# A minibinder along the strand edge of a SprT-like protein

The binder covered an exposed β-strand of the SprT-like domain-containing protein from Chloroflexota, along with a largely hydrophobic groove beside it and the surrounding loops. All structures and outcomes here were computed, not measured.

Target sequence: MQSPAGGWLSISSERGDDWLAEQLENLWEDRFQDTPRVNNVEIYFARPWKTRLGVISLIGNGHQTSIRINSLLCDSQVPDEICIVTVAHELVHYAHGFGSPLPRKFAHPHQGNVVSRELVLRGLSRELQYYRDWIADNWYPFYYSQMGHRRGRGHLRDVHRQPHARSAACHT

Starting minibinder, 82 residues: MRRREEEEDDEEEERYREEDAEINRRAEPEVEEFQREMAGLSPEEFRRVLALWARAEEAGGAAGPPRYVGYRVPFSIPPPPR

Predicted starting complex, target first:
Amino acid sequence: MQSPAGGWLSISSERGDDWLAEQLENLWEDRFQDTPRVNNVEIYFARPWKTRLGVISLIGNGHQTSIRINSLLCDSQVPDEICIVTVAHELVHYAHGFGSPLPRKFAHPHQGNVVSRELVLRGLSRELQYYRDWIADNWYPFYYSQMGHRRGRGHLRDVHRQPHARSAACHT
Amino acid sequence: MRRREEEEDDEEEERYREEDAEINRRAEPEVEEFQREMAGLSPEEFRRVLALWARAEEAGGAAGPPRYVGYRVPFSIPPPPR
């Protein structure tokens, strides 16, 4: 364990891309075993967004799926459940053929609450309920408090360097 | 009446939505063709086809445009309450 002055302990109180990748692996193994991983999948904290928690993209002629997570979720003030539900949401898209090479199961990625139903079926109903409650009460006050300090606009494209670009937007 | 920073945030959010929609619209025909070509493949066959395409791309260079460049699916939350 590094020294407290190094900023990797509770002093920093932030998540990194390695933790995020660990959550993806855990979710895939625990809840998405029936979903084949058919291409290379990268996940990382990308940039802040006001009304968007993540984006899944299929790139590189289908060789690569990129899962970009809102960099404000690096902050430990955001409960783990928010990150976990966000990653699980993107895995549901992957399983449904959106942002992945798998066959599309639906005409549109969010039709008819299909993602929420899938999360409940996969045993994530507690996390989903916590997510809904926390977002309803806390997300926008948190967003405004953070963006007032950082001036983080959509022009944080400076972290666009590569699909696997690490969480430069997470303040490191 | 909003603060200037909130108006800039709203404009930036709209630009994201427009960019995503444009990228997806351009990619949709190739995504649909890809899905048709891959229909019925087992996961192993799928991986093999993707591996062959990667090798052909390396060997042949610009054999054709990328099929899935920039296709995006956002996870959005409800707008702020009044």

At the start, binder Y71, V73 and F75 paired their backbones with the target strand from L53 to L58, while V73, F75 and I77 set their side chains in the groove. The binder's acidic helix 1 faced target R47, K50, R52 and R104, and helix 2 lay against target P36, V38 and P101. Each design was made from the current lead, the best binder up to that point.

## Helix 2, the loop and the strand

Scored E57→M. Predicted verdict: neutral. In helix 2, the binder's glutamate had hydrogen-bonded to target N61. Methionine rested against target H63 instead, and binder Y68 lost contact with target G62. Trading a polar bond for nonpolar contact apparently came out even, and the starting design remained the lead.

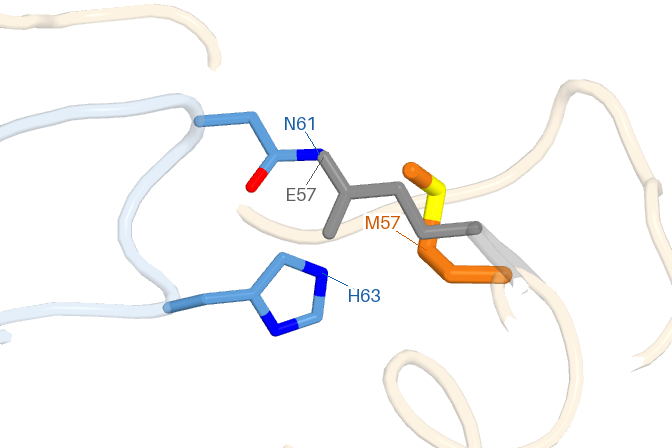
E57→M near target N61 and H63, with the old binder laid onto the new pose, the old side chain gray, the new one orange and target residues blue. The close-ups each come from a single predicted structure, whose polar contacts are dashed; the text counts only contacts that most of the models share.

P66→G versus the current lead, in predicted binding: advantage to the variant. This loop proline had only grazed target N61, and glycine made no lasting contact. Elsewhere, binder W53 met target N61 and binder E8 formed a salt bridge with target R151, while binder Y68 and V73 lost some packing. Glycine's freer backbone may have let the loop settle more comfortably. The swap was kept.

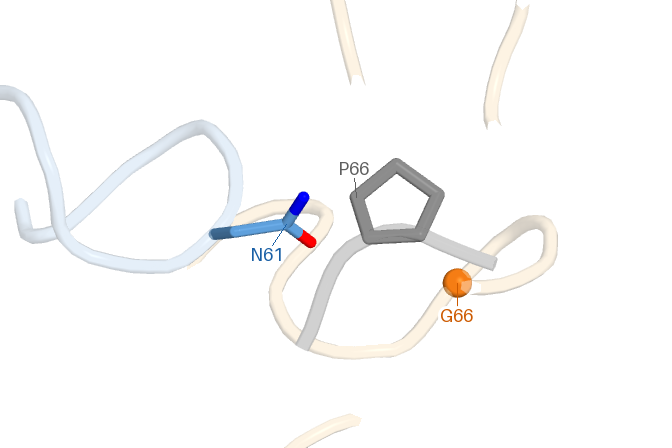
P66→G beside target N61.

For E13→A/Y68→P, predicted binding deteriorated sharply. In helix 1, E13 had hydrogen-bonded to target T51 and the K50 backbone, while Y68 in the binder's loop had lain against target G60. The variant could not be placed reliably on the target. Alanine cannot make those side-chain bonds, and proline constrains the backbone just before the strand, so either swap could have been responsible. Both were dropped.

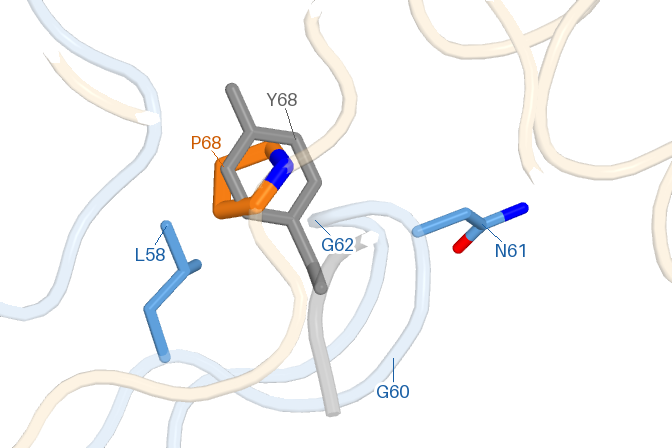
Y68→P with target L58, G60, N61 and G62.

For S76→E, modelled affinity stayed level with the current lead. At the end of the binder's strand, serine had only brushed target T51 and R52, whereas the longer, charged glutamate formed a salt bridge with R52. Binder I77, however, lost contact with target I135, and the bridge from binder E8 to target R151 opened. Those losses, or the cost of stripping water from the charges, may have cancelled any benefit. Serine stayed.

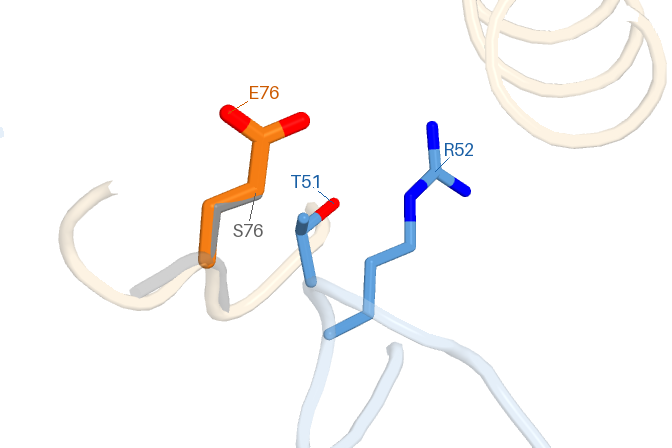
S76→E beside target T51 and R52.

## The helices over the target's loops

Scored F34→L/A63→T. Predicted verdict: a gain. Leucine in helix 1 sat against target P101, as phenylalanine had, and threonine in the loop just reached target N61, which alanine had not. Binder Q35 also shifted, gaining hydrogen bonds to the backbone of target G97 and S100 and losing one to R104. The smaller side chain at 34 may have changed how the helix sat, but neither swap was tested alone. Both went forward.

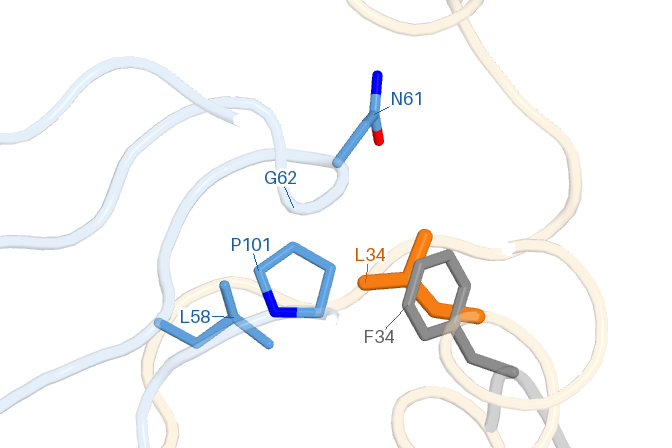
F34→L among target L58, N61, G62 and P101.

E5→D/P43→V versus the current lead, in computed binding: a tie. Early in helix 1, the shorter aspartate gave up glutamate's contact with target R151 and skimmed target G148. In helix 2, valine kept proline's contact with target P36 and added V38. A small loss may have balanced a small gain, or both may have mattered little. Neither swap was kept.

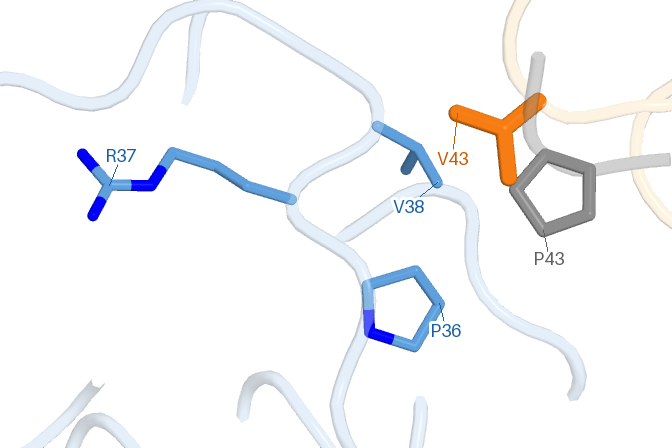
P43→V near target P36, R37 and V38.

For F46→M, binding was predicted to improve. In helix 2, phenylalanine had touched target V38 and P101; methionine kept V38 and reached L102 instead. Further along, the backbone of binder W53 gained a hydrogen bond to target N61, and binder E57 gained one to target H63. Binder E5 also bridged to target R151, although binder Q35 and M38 lost packing around target P101. A flexible hydrophobic chain may have seated the helix better than a rigid ring. This design became the current lead.

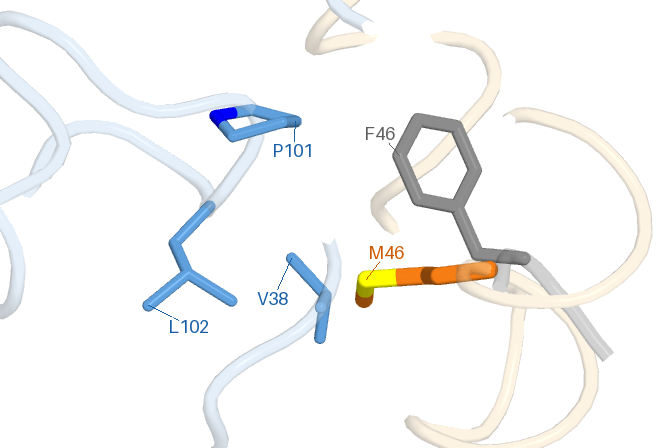
F46→M with target V38, P101 and L102.

For E13→L/L34→N, expected affinity fell far below that of the current lead. These helix 1 residues had supplied a hydrogen bond to target T51 and nonpolar contact with target P101, respectively, and no dependable bound arrangement emerged without them. Leucine cannot replace the hydrogen bond, and polar asparagine is a poor partner for a proline ring. A second steep loss involving E13 cast suspicion on that position, though each came with another swap. The pair was discarded.

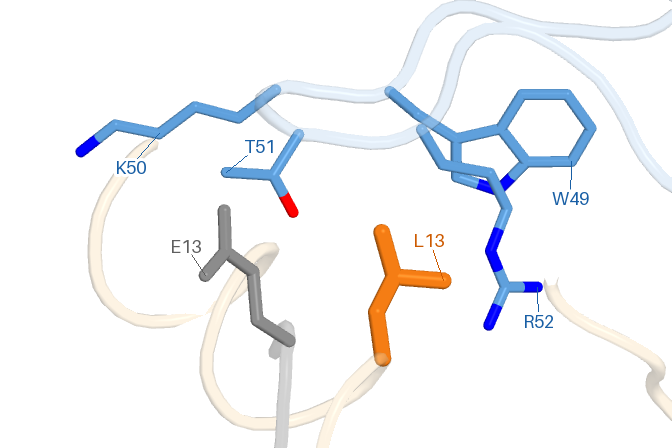
E13→L near target W49, K50, T51 and R52, with the variant laid onto the earlier design's pose.

Scored L34→I/L50→I. Predicted verdict: neutral. Binder I34 retained target P101 and added N61. In helix 2, I50 retained target V38, H63 and P101 while exchanging G62 for N39. Both sites seemed to tolerate different branching in a hydrophobic side chain of the same size. The leucines stayed.

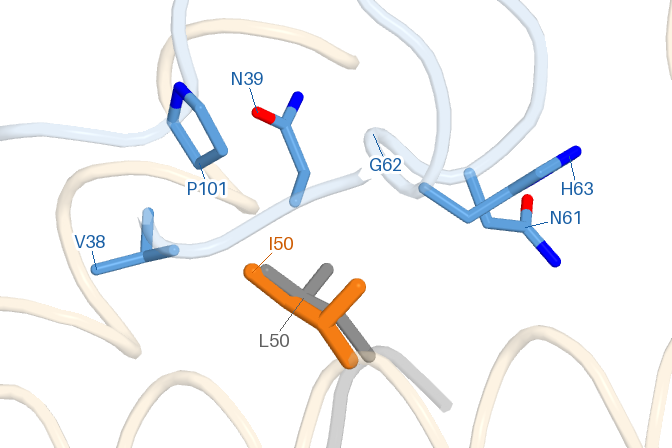
L50→I among target V38, N39, N61, G62, H63 and P101.

## The strand's ends and the start of helix 1

V69→F/G70→E versus the current lead, in predicted binding: advantage to the variant. In the loop entering the binder's strand, valine had made no steady contact. Phenylalanine lay against target L58, G60 and N61, and its backbone hydrogen-bonded to that of G60, plausibly extending the strand pairing. Glycine had scarcely reached target L58, whereas glutamate formed a salt bridge with target R68, possibly also easing repulsion between that arginine and binder R72. The credit could not be divided, and both swaps were carried forward.

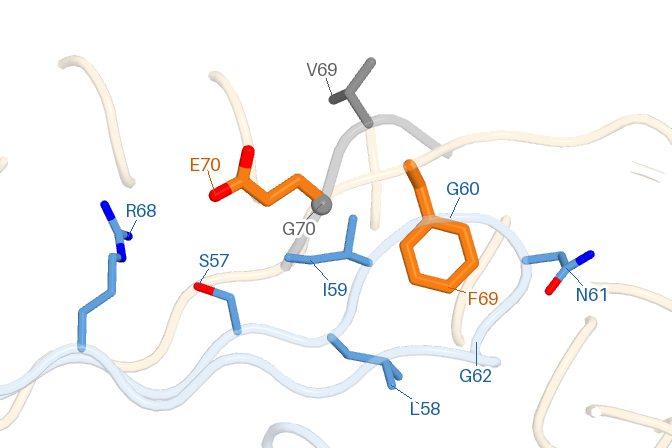
V69→F/G70→E along target S57 to G62 and R68.

For E5→D/E8→A, predicted binding persisted essentially unchanged. Neither helix 1 glutamate had a stable target contact in the current lead. Aspartate only grazed target R151, and alanine made no lasting contact, suggesting that this end of the helix contributed little. The bridge from binder E70 to target R68 also disappeared, while binder Q35 gained hydrogen bonds, so that bridge may have been dispensable or compensated for. The lead was unchanged.

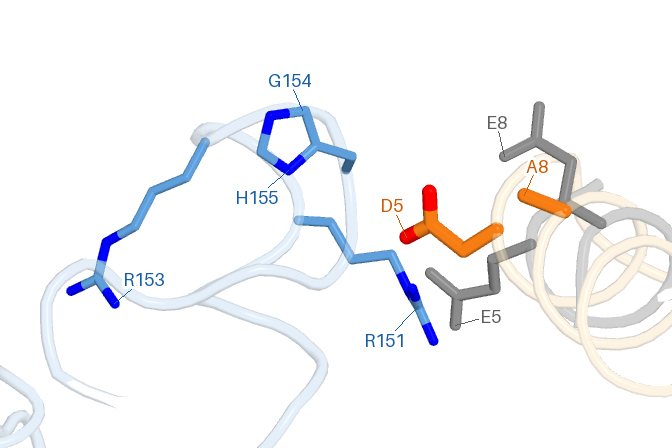
E5→D/E8→A with target R151, R153, G154 and H155.

For E58→A/S76→E, computed affinity stayed level with the current lead. Position 58 in helix 2 had no steady target partner before or after. Glutamate at 76 again turned serine's glancing contact into a salt bridge with target R52, and neighbouring binder I77 again lost some packing, this time with target Y140. The added charge pair had now twice brought no net benefit, and neither swap was adopted.

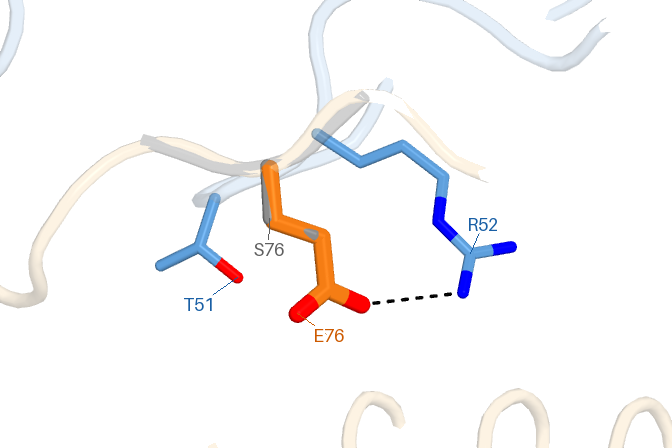
S76→E with target T51 and R52.

Scored L34→F/I77→V. Predicted verdict: neutral. The restored ring in helix 1 touched target L58, N61 and G62 as well as P101. Just beyond the binder's strand, valine preserved the backbone bond to target T51 and packing with L53, I135 and Y140 but, being a carbon shorter, no longer reached W139. Binder E28 also lost its bridge to target R104. Opposing effects could have been hidden in the pair, so it did not settle which residue suited position 34 best. L34 and I77 stayed.

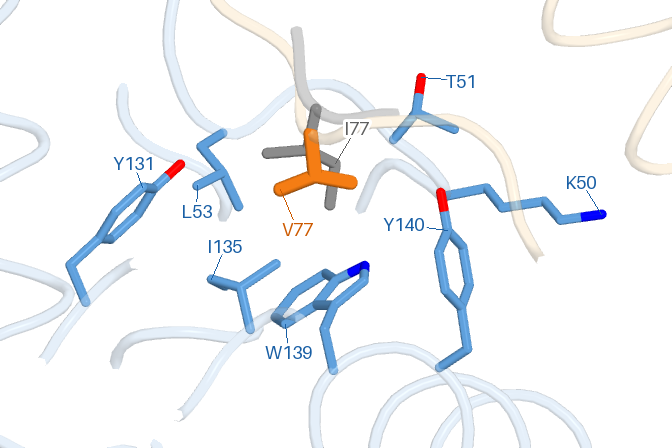
I77→V among target K50, T51, L53, Y131, I135, W139 and Y140.

## The helices at the polar rim

E12→Q versus the current lead, in modelled binding: a tie. Removing this helix 1 charge broke the salt bridge with target R47, and glutamine found no steady partner. Next door, binder E13 gained a hydrogen bond to the backbone of target T51. The bridge appeared inessential, as charge pairs exposed to water often are. E12 was retained.

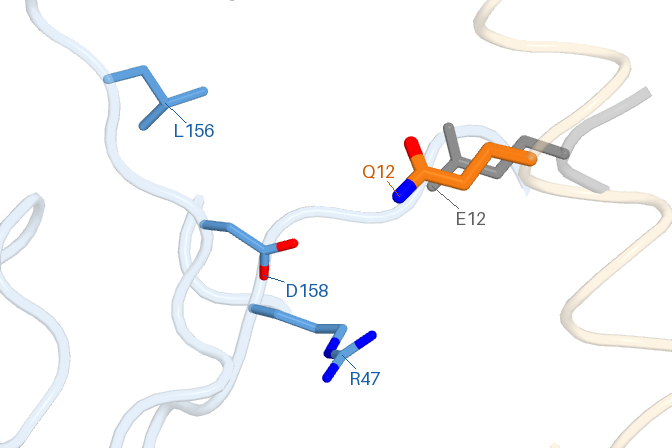
E12→Q with target R47, L156 and D158.

For Q35→N/R47→K, binding was predicted to remain much the same. In the current lead, helix 1 residue Q35 only brushed the target loop from G97 to R104, and the shorter asparagine brushed R104 alone. In helix 2, lysine kept the packing against target V38 but lost arginine's hydrogen bond to the backbone of target R37. These conservative swaps apparently disturbed little of importance, and neither was kept.

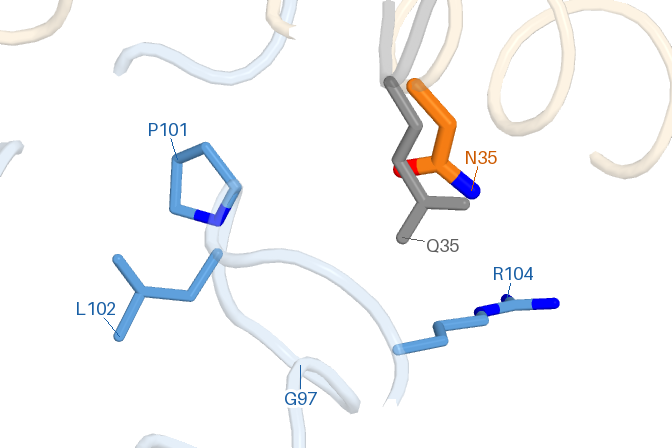
Q35→N near target G97, P101, L102 and R104.

For W53→F, expected affinity held level with the current lead. Phenylalanine in helix 2 rested on target N61 as tryptophan had, and its backbone added a hydrogen bond to that residue. Binder Q35 also gained bonds to target G97, S100 and R104. The smaller ring seemed sufficient, though the contacts did not explain why the extra bonds brought no gain. Tryptophan stayed.

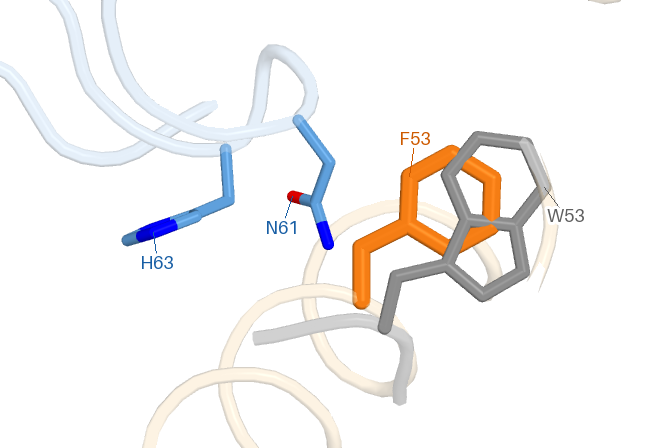
W53→F beside target N61 and H63.

## The whole interface

The best design combined P66→G, F34→L/A63→T, F46→M and V69→F/G70→E. Its predicted binding was far better than that of the start, and its interface was modelled with confidence.

Final sequence: MRRREEEEDDEEEERYREEDAEINRRAEPEVEELQREMAGLSPEEMRRVLALWARAEEAGGATGPGRYFEYRVPFSIPPPPR

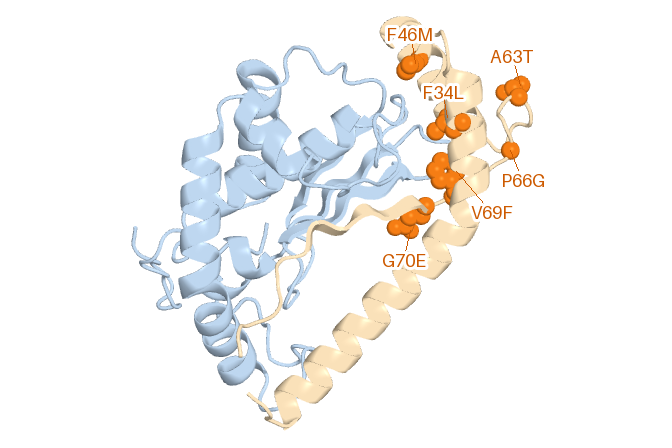
The final complex, with the target pale blue, the binder pale orange and side chains that differ from the start as orange spheres.

The predictions favored a binder that paired its backbone with the target's exposed strand and filled the adjacent groove with hydrophobic side chains. Binder V73 lay against target I56, H93, F98 and P109, binder F75 against target L53, T86, H89 and Y131, and binder I77 against target I135, W139 and Y140. V73 and F75 were never varied, so their importance was inferred from the structures alone. Leading into the strand, the favored binder had a flexible glycine at 66, and an aromatic residue at 69 together with an acid at 70.

Over target V38 and P101, the predictions favored hydrophobic residues at binder positions 34, 46 and 50, with methionine preferred to phenylalanine at 46. Acidic residues on helix 1 complemented the target's basic loops, yet neither removing the salt bridge at binder position 12 nor adding one at 76 changed much. The combinations to avoid were those that removed binder E13, the hydrogen-bonding partner of target T51, while also placing proline at binder position 68 or polar asparagine at 34.